Scientist: The target is a YolD-like family protein from Paenibacillus, possibly just one domain of it. Target sequence: MTADLNLKYYDLPNYDEFALQELGESLEAAASSKRPTTLMVFKIGEVTGVIEKMDATTRKIHLQTEEQGLFKIPFLEIWSVEDPAS
The binder is a 94-residue minibinder. Starting sequence: QDKAQEAMIAAAEALSPGNKKEFMSGIIRLAMYVANRDYLEERLKIYKRLAKSGDKEDKRMVKILEEKLRKVRIRIKEKERMLAEQLKRMLAQQ

Folding the sequences together gives this model.
């Protein structure tokens, strides 16, 4: 039974240590590859582009897409990183 | 709150490009843990307010968030110490 209030609207995943480490490894690998990567992003859905930067100060990645421009995506809003082979 | 992270980022400008890249990878990982801590703190405040009405699920969430927050704070301190030591070693080698 989920009680929904406006204040729960930011209910992102509660990453545990293992999940957060896996996300970091996946993002770093994708950024190093310099190849298009597909991310599942909170409220946006699937978005594909090249990770040009991971910015510790703003806590965002910079995803350069071919047709939709640059997205600056908070780390915790990235719910999954799709492997290029899929 | 991010004083250690900011100080290390500034000091990392003195590193060689290769060492800076390696060090900044660790800084990115620390920033992810810090973002998670800040998110948990925000959610904890919300659920503490909601739990005042007596909802059992909200009270359970408060306990879960408090435990996760204690763990991530410990991990952040550990990573800050490790990165500061790494930075010191890299600078000494240059």
């Amino acid at each position: 039974m989920t009680a929904d209030l406006n204040l729960k609207y930011y209910d992102l995943p509660n990453y545990d240590e293992f999940a957060l480490q896996e996300l970091g490894e996946s993002l770093e690998a994708a950024a190093s590859s310099k190849r298009p990567t597909t991310l599942m992003v909170f409220k946006i859905g699937e978005v594909t582009g090249v990770i040009e930067k991971m910015d510790a100060t703003t806590r965002k990645i910079h995803l350069q897409t071919e047709e939709q421009g640059l997205f600056k995506i908070p780390f915790l809003e990235i719910w999954s990183v799709e492997d290029p082979a899929s | 709150q991010d004083k250690a992270q900011e100080a290390m980022i500034a000091a990392a400008e003195a590193l060689s490009p290769g060492n800076k890249k390696e060090f900044m990878s660790g800084i990115i990982r620390l920033a992810m843990y810090v973002a998670n801590r800040d998110y948990l703190e925000e959610r904890l405040k919300i659920y503490k307010r909601l739990a005042k009405s007596g909802d059992k699920e909200d009270k359970r969430m408060v306990k879960i968030l408090e435990e996760k927050l204690r763990k991530v704070r410990i991990r952040i301190k550990e990573k800050e110490r490790m990165l500061a030591e790494q930075l010191k070693r890299m600078l000494a080698q240059q």
Everything we discuss, structures and outcomes alike, is computed; none of it has been measured in an assay.

Scientist: First design: p.Tyr33Phe with p.Asn36Trp, both on the binder's helix 2. Predict the direction in which the pair shifts affinity for the target.

Colleague: Upward, by a large margin; affinity likely rises. Phe33 keeps Tyr33's contacts with the target's Glu17 and Leu20. Asn36 hydrogen-bonds to the backbone of the target's Tyr15 and touches Leu20 and Leu76; Trp36 gives up that bond but lies against all three residues. A broad aromatic probably suits this greasy patch better than a small amide, though the pair can't be split. Both swaps enter the parent sequence.

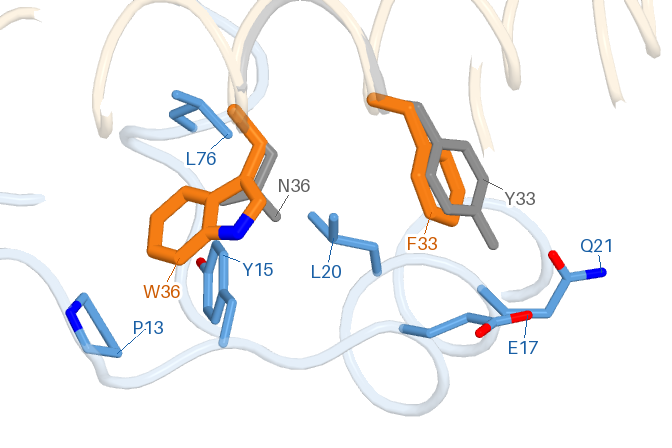
Close-up of p.Asn36Trp and p.Tyr33Phe, old side chains gray and new ones orange, with the target's Pro13, Tyr15, Glu17, Leu20, Gln21 and Leu76 in blue. In every panel, a dashed line is a polar contact in that particular model; a bond that most other predictions lack is treated as absent in the text.

Scientist: Next, p.Phe33Met on helix 2 with p.Lys68Tyr on helix 3. Is this variant worth synthesizing if my goal is tighter predicted binding?

Colleague: No, it probably binds far worse. Met33 holds no lasting contact where Phe33 touches the target's Glu17 and Leu20. Lys68 hydrogen-bonds to the target's Asn14, while Tyr68 only grazes Tyr15, Asp16 and Glu17. Further along helix 2, Tyr39 and Arg43 also lose hydrogen bonds to the target's backbone. A flexible Met may simply fill the spot less well than a flat ring, but the two swaps share the blame. The parent sequence stands.

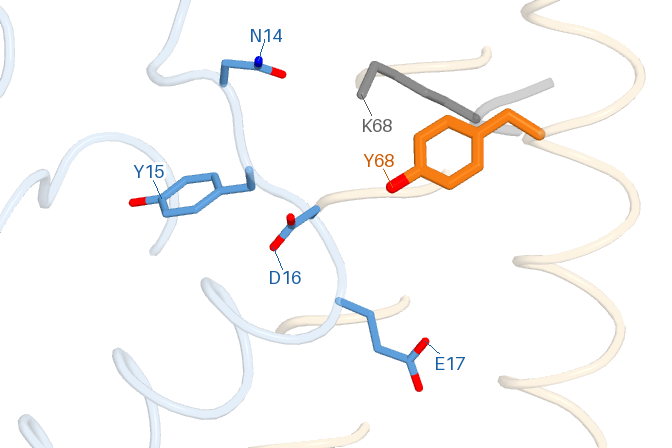
Close-up of p.Lys68Tyr, with the target's Asn14, Tyr15, Asp16 and Glu17 drawn.

Scientist: What's the binding outcome of p.Arg29Leu, on helix 2?

Colleague: An improvement, by prediction, and a clear one. Arg29 forms a salt bridge with the target's Glu28 and touches Gly24 and Glu25. Leu29 drops the charge pairing and rests on Gln21 and Gly24 instead. Nearby, the binder's Met32 picks up Leu20 and Leu27. It's a lone swap, so the gain is its own: greasy contact here seems to be worth more than the salt bridge. Leu29 joins the parent sequence.

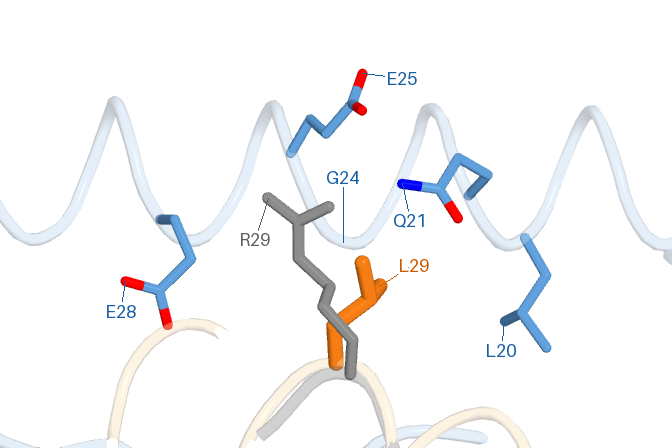
Close-up of p.Arg29Leu, with the target's Leu20, Gln21, Gly24, Glu25 and Glu28 drawn.

Scientist: Quick sanity check on p.Trp36Lys: gain, loss, or wash?

Colleague: Loss, according to the model. Lys36 recovers a hydrogen bond to the backbone of the target's Tyr15 and still touches Leu20, but the contact with Leu76 goes. A charged, flexible chain is probably a poor stand-in for an aromatic among these residues, and the new hydrogen bond doesn't make up for it. Trp36 stays in the parent sequence.

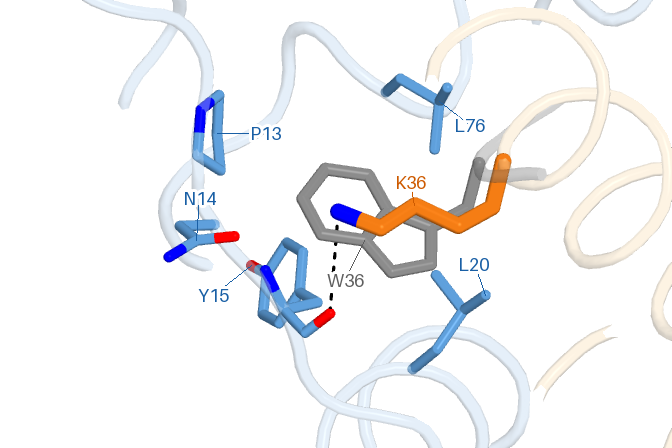
Close-up of p.Trp36Lys, with the target's Pro13, Asn14, Tyr15, Leu20 and Leu76 drawn.

Scientist: Back to position 33, with p.Phe33Trp. Predict the direction in which it shifts affinity.

Colleague: Downward; affinity likely drops. Trp33 still reaches the target's Glu17 and Leu20 but loses Gln21. Its neighbor Met32 also lets go of Leu20 and Leu27. The larger ring may be crowding that neighborhood, so aromatic character alone isn't enough here; size seems to matter too. The parent sequence keeps Phe33.

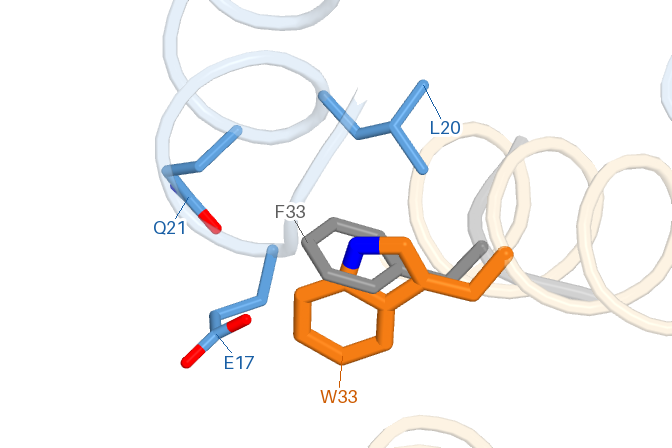
Close-up of p.Phe33Trp, with the target's Glu17, Leu20 and Gln21 drawn.

Scientist: Now p.Trp36Tyr plus p.Lys77Ala, the second on helix 3. Is that worth synthesizing if I'm after a better predicted affinity?

Colleague: Probably not; predicted binding looks unchanged. Tyr36 touches the same three target residues as Trp36, namely Tyr15, Leu20 and Leu76, and adds a hydrogen bond to Tyr15's backbone. Position 77 has no lasting target contact before or after. One aromatic apparently replaces another without much cost. With no gain, neither swap is carried forward.

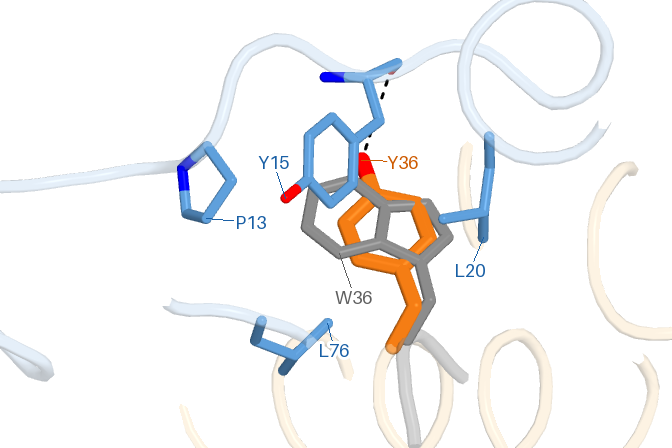
Close-up of p.Trp36Tyr, with the target's Pro13, Tyr15, Leu20 and Leu76 drawn.

Scientist: What's the binding outcome of p.Ala35Glu with p.Ile46Val, both on helix 2?

Colleague: A reduction, as modelled. Glu35 touches the same target residues as Ala35, Arg59 and Leu76, and no salt bridge to Arg59 appears. Val46 loses Ile46's contact with the target's Asp4. A long acidic chain may sit poorly beside Leu76, but this design can't say which swap does the harm. The parent sequence is unchanged.

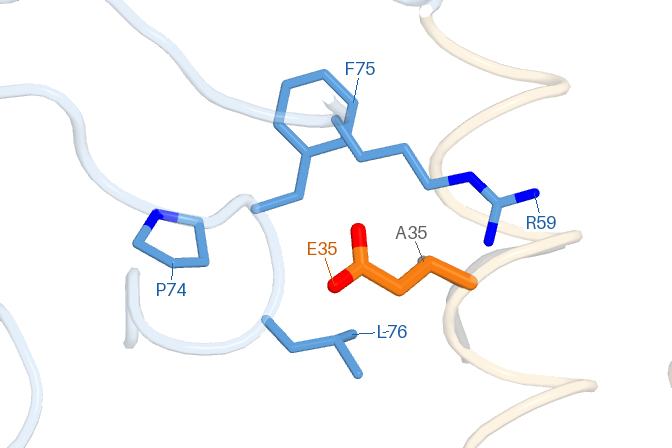
Close-up of p.Ala35Glu, with the target's Arg59, Pro74, Phe75 and Leu76 drawn.

Scientist: A triple: p.Gln5Asn on helix 1, with p.Leu29Asp and p.Phe33Met on helix 2. Gain, loss, or wash?

Colleague: Loss, and a large one by prediction. The model can't settle on how this binder sits, so there are no new contacts to read. In the parent sequence, Gln5 only brushes the target's Ala56, while Leu29 lies on Gln21 and Gly24, and Phe33 on Glu17, Leu20 and Gln21. Putting an acid in place of Leu29 removes greasy surface, a plausible part of the trouble, but the three can't be separated. None is kept.

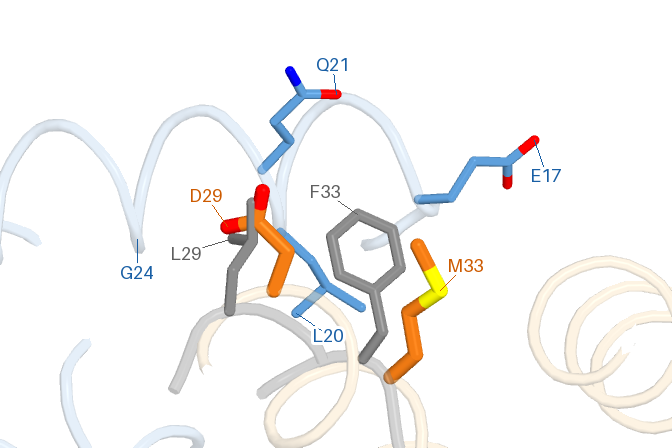
Close-up of p.Phe33Met and p.Leu29Asp, with the target's Glu17, Leu20, Gln21 and Gly24 drawn.

Scientist: Another helix 2 triple: p.Ser25Asn, p.Ala35Asp and p.Trp36Ser. Predict the direction.

Colleague: Downward, steeply; affinity likely drops. Again the predicted placement is too uncertain to interpret. What's at stake is Ser25's hydrogen bond to the target's Glu28, Ala35's contacts with Arg59 and Leu76, and Trp36's with Tyr15, Leu20 and Leu76. Ser36 is small and polar, so losing the aromatic surface probably hurts, though no single swap can be blamed. The parent sequence holds.

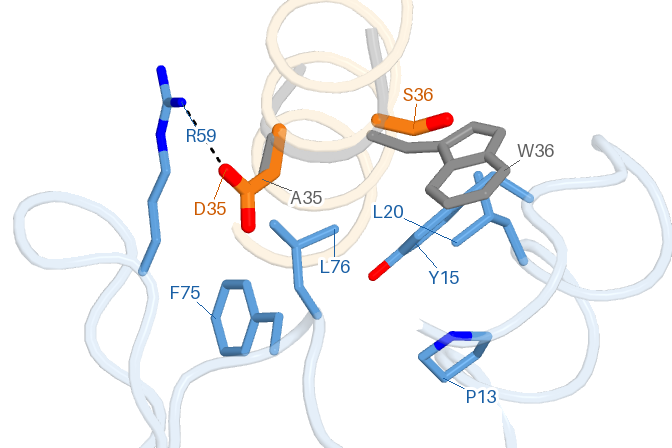
Close-up of p.Trp36Ser and p.Ala35Asp, with the target's Pro13, Tyr15, Leu20, Arg59, Phe75 and Leu76 drawn.

Scientist: p.Ile46Ala alone, towards the end of helix 2. Worth synthesizing if I want binding that's predicted to be tighter?

Colleague: Probably not; binding is expected to stay about where it is. Ile46 touches the target's Asp4, and Ala46 loses that contact. A greasy side chain against an acid is probably not worth much, which fits the flat result. It also hints that the Asp4 contact lost with Val46 isn't what sank that earlier design. Ile46 remains.

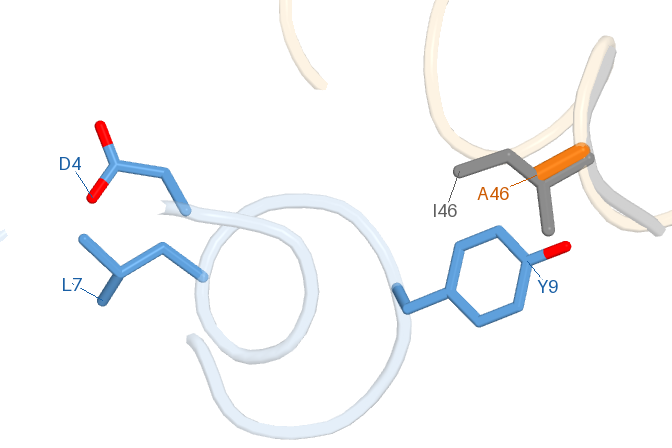
Close-up of p.Ile46Ala, with the target's Asp4, Leu7 and Tyr9 drawn.

Scientist: What's the binding outcome of p.Gln5Met on helix 1, with p.Met32Ile and p.Val34Asn on helix 2?

Colleague: An improvement, by prediction, of clear size. Met5 sits firmly on the target's Ala56, where Gln5 only brushes it. Ile32 keeps Leu20 and Phe75 but gives up Leu23, Gly24 and Leu27. Asn34, like Val34, is marginal at Arg59. Elsewhere, the binder's Arg75 gains a salt bridge with Glu17. Met5's greasier contact is a plausible contributor, but the credit belongs to the trio. All three enter the parent sequence.

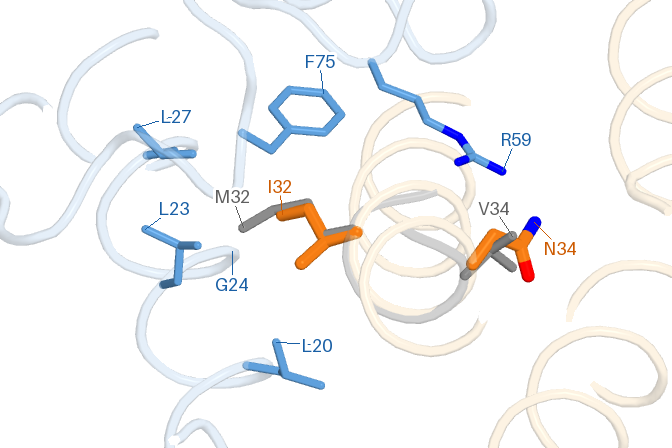
Close-up of p.Met32Ile and p.Val34Asn, with the target's Leu20, Leu23, Gly24, Leu27, Arg59 and Phe75 drawn.

Scientist: On that new parent, p.Ile28Leu, p.Leu29Gln and p.Asp38Gln, all on helix 2. Gain, loss, or wash?

Colleague: Loss, a large one in the model. Leu28 keeps the target's Met54 and Phe75 but loses Ala56. Gln29 still touches Gln21 and adds a hydrogen bond to its backbone. Gln38 has only a hydrogen bond to Arg59, where Asp38 has a salt bridge. Losing that charge pairing may contribute, but the contacts don't account for so big a drop. The parent sequence stays put.

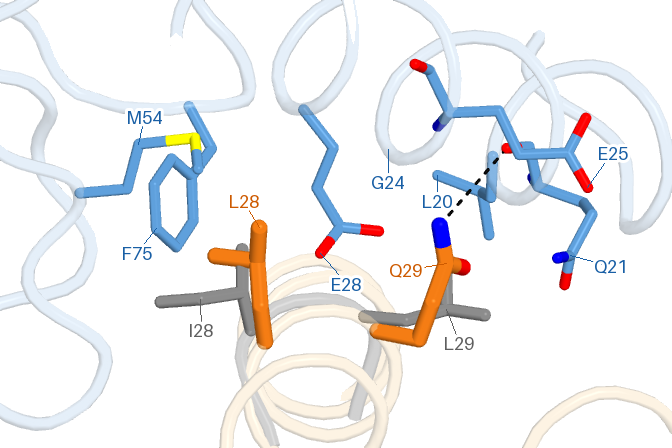
Close-up of p.Ile28Leu and p.Leu29Gln, with the target's Leu20, Gln21, Gly24, Glu25, Glu28, Met54 and Phe75 drawn.

Scientist: p.Leu29Asn together with p.Phe33Met. Predict the direction in which they shift affinity.

Colleague: Downward; affinity likely drops. Asn29 makes only glancing contact with the target's Gln21, Gly24 and Glu25, where Leu29 rests squarely on Gln21. Met33 just grazes Leu20 and loses Glu17, both of which Phe33 holds. On helix 3, Lys79's hydrogen bond to Gln21 goes as well. Both swaps weaken contacts, so both are suspects, and neither is adopted.

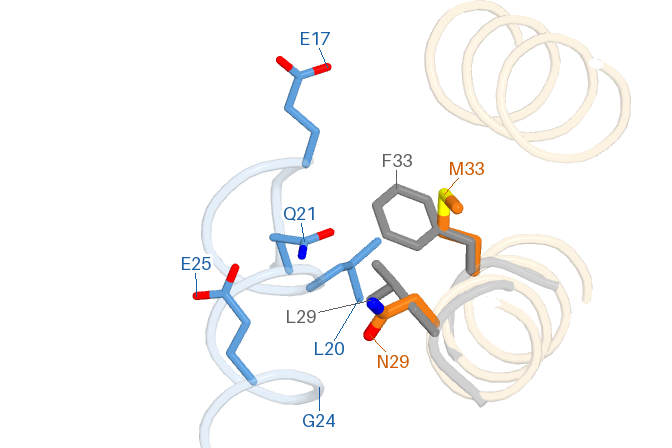
Close-up of p.Leu29Asn and p.Phe33Met, with the target's Glu17, Leu20, Gln21, Gly24 and Glu25 drawn.

Scientist: p.Lys20Tyr, near the start of helix 2. Is it worth synthesizing for a gain in predicted affinity?

Colleague: Probably not; binding looks unchanged in the prediction. Neither Lys20 nor Tyr20 has a lasting contact with the target, which fits the flat result. A few contacts do appear far from the swap, including a salt bridge between the binder's Asp58 and the target's Lys8, but they bring no predicted benefit. Lys20 stays.

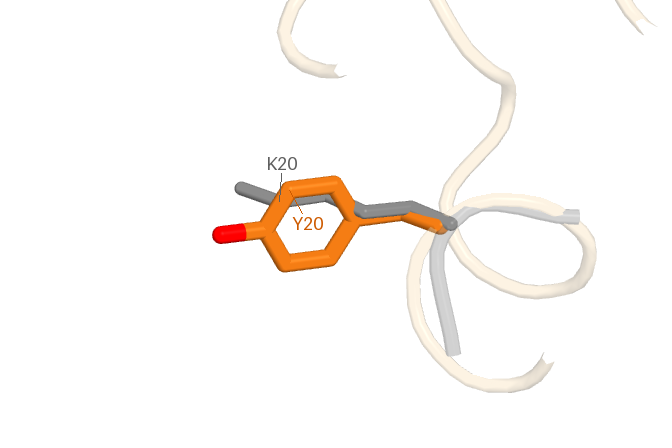
Close-up of p.Lys20Tyr, with no target residue near enough to be drawn.

Scientist: What's the binding outcome of p.Met5Trp with p.Phe33His?

Colleague: A reduction, as predicted. On paper the contacts look good: Trp5 still covers the target's Ala56, and His33 keeps Glu17 and Leu20 while adding a hydrogen bond to Glu17. The contacts don't explain the loss. His is more polar than Phe, which may suit Leu20 less, but Trp5 could equally be at fault. The parent sequence keeps Met5 and Phe33.

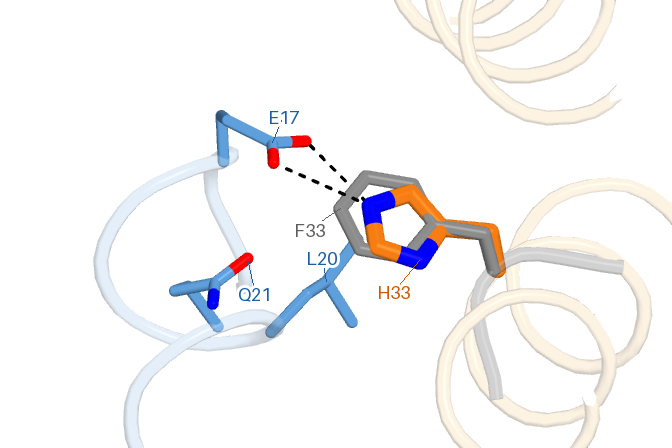
Close-up of p.Phe33His, with the target's Glu17, Leu20 and Gln21 drawn.

Scientist: p.Asn34Glu, on helix 2 near the target's Arg59. Gain, loss, or wash?

Colleague: Wash, on the model's reckoning. Asn34 barely meets Arg59, whereas Glu34 forms a salt bridge with it, as opposite charges should. Yet Met5 loses its contact with Ala56 in the same model, which may offset the benefit. Arg59 also already has acidic partners in the binder's Asp2 and Asp38. Asn34 is retained.

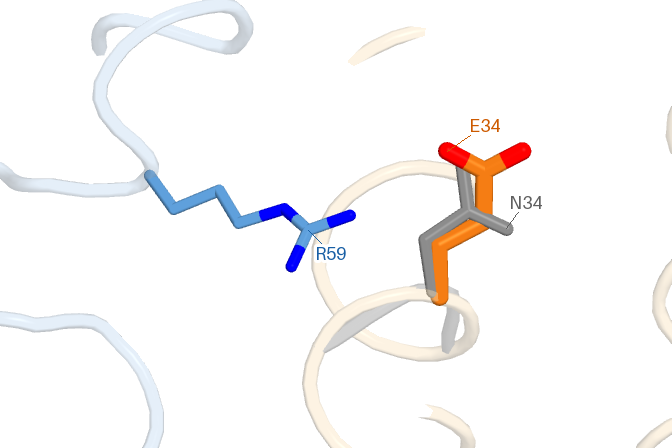
Close-up of p.Asn34Glu, with the target's Arg59 drawn.

Scientist: p.Tyr39Trp on helix 2 and p.Lys71Phe on helix 3. Predict the direction.

Colleague: Neither direction; affinity likely unchanged. Trp39 rests on the target's Leu12 just as Tyr39 does, one aromatic for another. Lys71 has only a fleeting contact with Glu17, and Phe71 has none that lasts, so little is at stake there. The parent sequence carries on as it is.

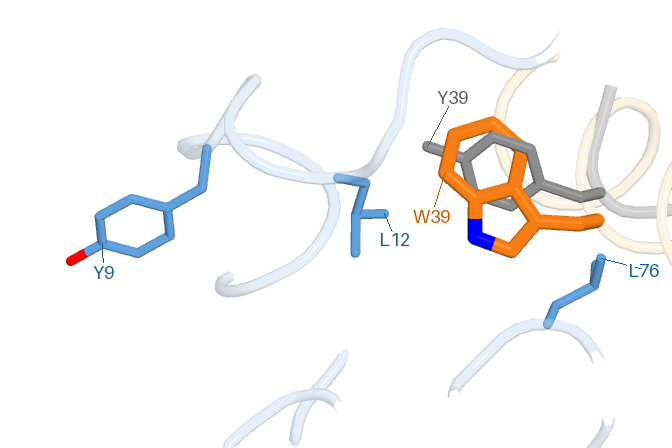
Close-up of p.Tyr39Trp, with the target's Tyr9, Leu12 and Leu76 drawn.

Scientist: p.Lys59Gln, on helix 3. Worth synthesizing if the goal is a stronger predicted binder?

Colleague: Probably not; the prediction shows no real change. Neither Lys59 nor Gln59 keeps any contact with the target, so removing the charge has little to act on. Lys59 stays.

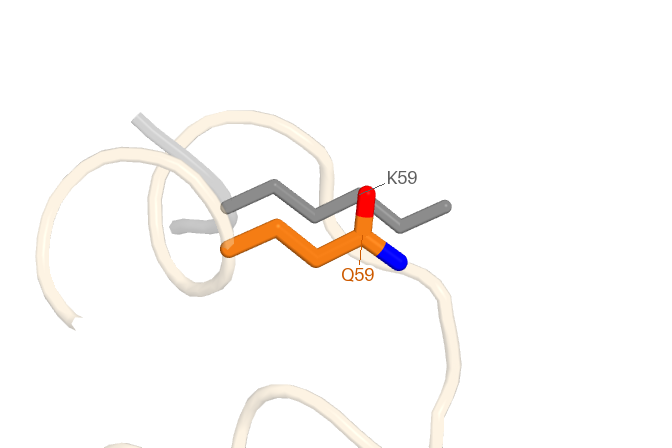
Close-up of p.Lys59Gln, with no target residue near enough to be drawn.

Scientist: What's the binding outcome of p.Leu29Gln, p.Ala35Asp and p.Arg37Trp, all on helix 2?

Colleague: A reduction, and a large one by prediction. Gln29 touches the target's Gln21 and Gly24 and hydrogen-bonds to Gln21's backbone. Asp35 keeps Arg59 and Leu76 and adds a salt bridge to Arg59. Trp37 removes a positive charge sitting close to Arg59, but makes no lasting contact. Ser25's hydrogen bond to Glu28 disappears. That loss seems too small to explain the drop, so the cause stays open. The parent sequence is kept.

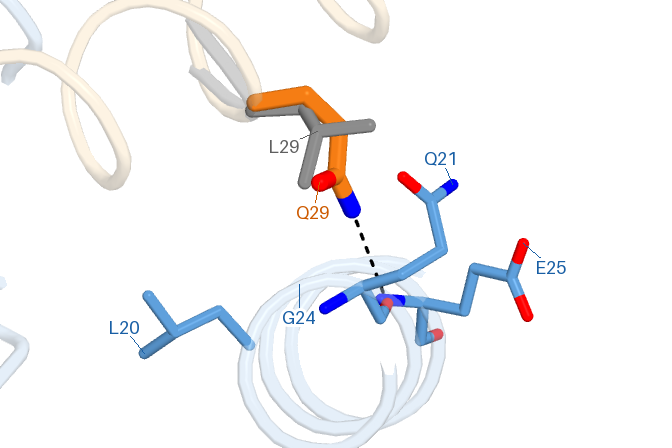
Close-up of p.Leu29Gln, with the target's Leu20, Gln21, Gly24 and Glu25 drawn.

Scientist: So which design finishes best?

Colleague: The parent sequence as it now stands, predicted to bind far better than the start. It carries p.Gln5Met, p.Arg29Leu, p.Met32Ile, p.Tyr33Phe, p.Val34Asn and p.Asn36Trp. Final sequence: QDKAMEAMIAAAEALSPGNKKEFMSGIILLAIFNAWRDYLEERLKIYKRLAKSGDKEDKRMVKILEEKLRKVRIRIKEKERMLAEQLKRMLAQQ

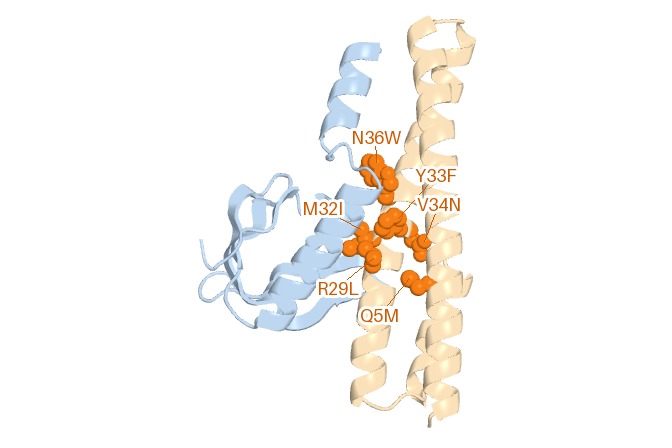
The whole final complex, target pale blue and binder pale orange, with the side chains that differ from the start shown as orange spheres.

Scientist: What does this target want from a binder?

Colleague: The predictions favor a helix 2 with a mostly greasy face. Position 29 wants Leu: it beats Arg on its own, and every design with Asp, Asn or Gln there loses, though always with other swaps alongside. Position 33 wants Phe: Trp alone is worse, and Met and His appear only in losing combinations. Position 36 wants an aromatic. Trp and Tyr look equivalent, Lys alone is worse, and Ser falls in a failed triple.

Around these, Ile28 and Ile32 supply greasy contact with the target's Phe75, and Met5 covers Ala56. Met5 and Ile32 arrive together with Asn34, so their separate worth is unknown. Position 35 seems best left as a small Ala, since designs with Glu or Asp there all lose, again in company.

Charge seems to help at the edges. Asp2 and Asp38 pair with the target's Arg59, and Arg75 with Glu17. Keeping Asp38 is prudent, though Gln38 is only tested within a losing triple. More charge isn't automatically better: Glu34 gains a salt bridge and no predicted affinity.

So avoid polar or acidic side chains at 29, avoid trading Phe33 for something bulkier or more flexible, and don't judge a swap by its hydrogen bonds alone. Positions 20 and 59, which don't touch the target, tolerate the changes tried, and 46 tolerates Ala, so they offer little leverage on predicted binding.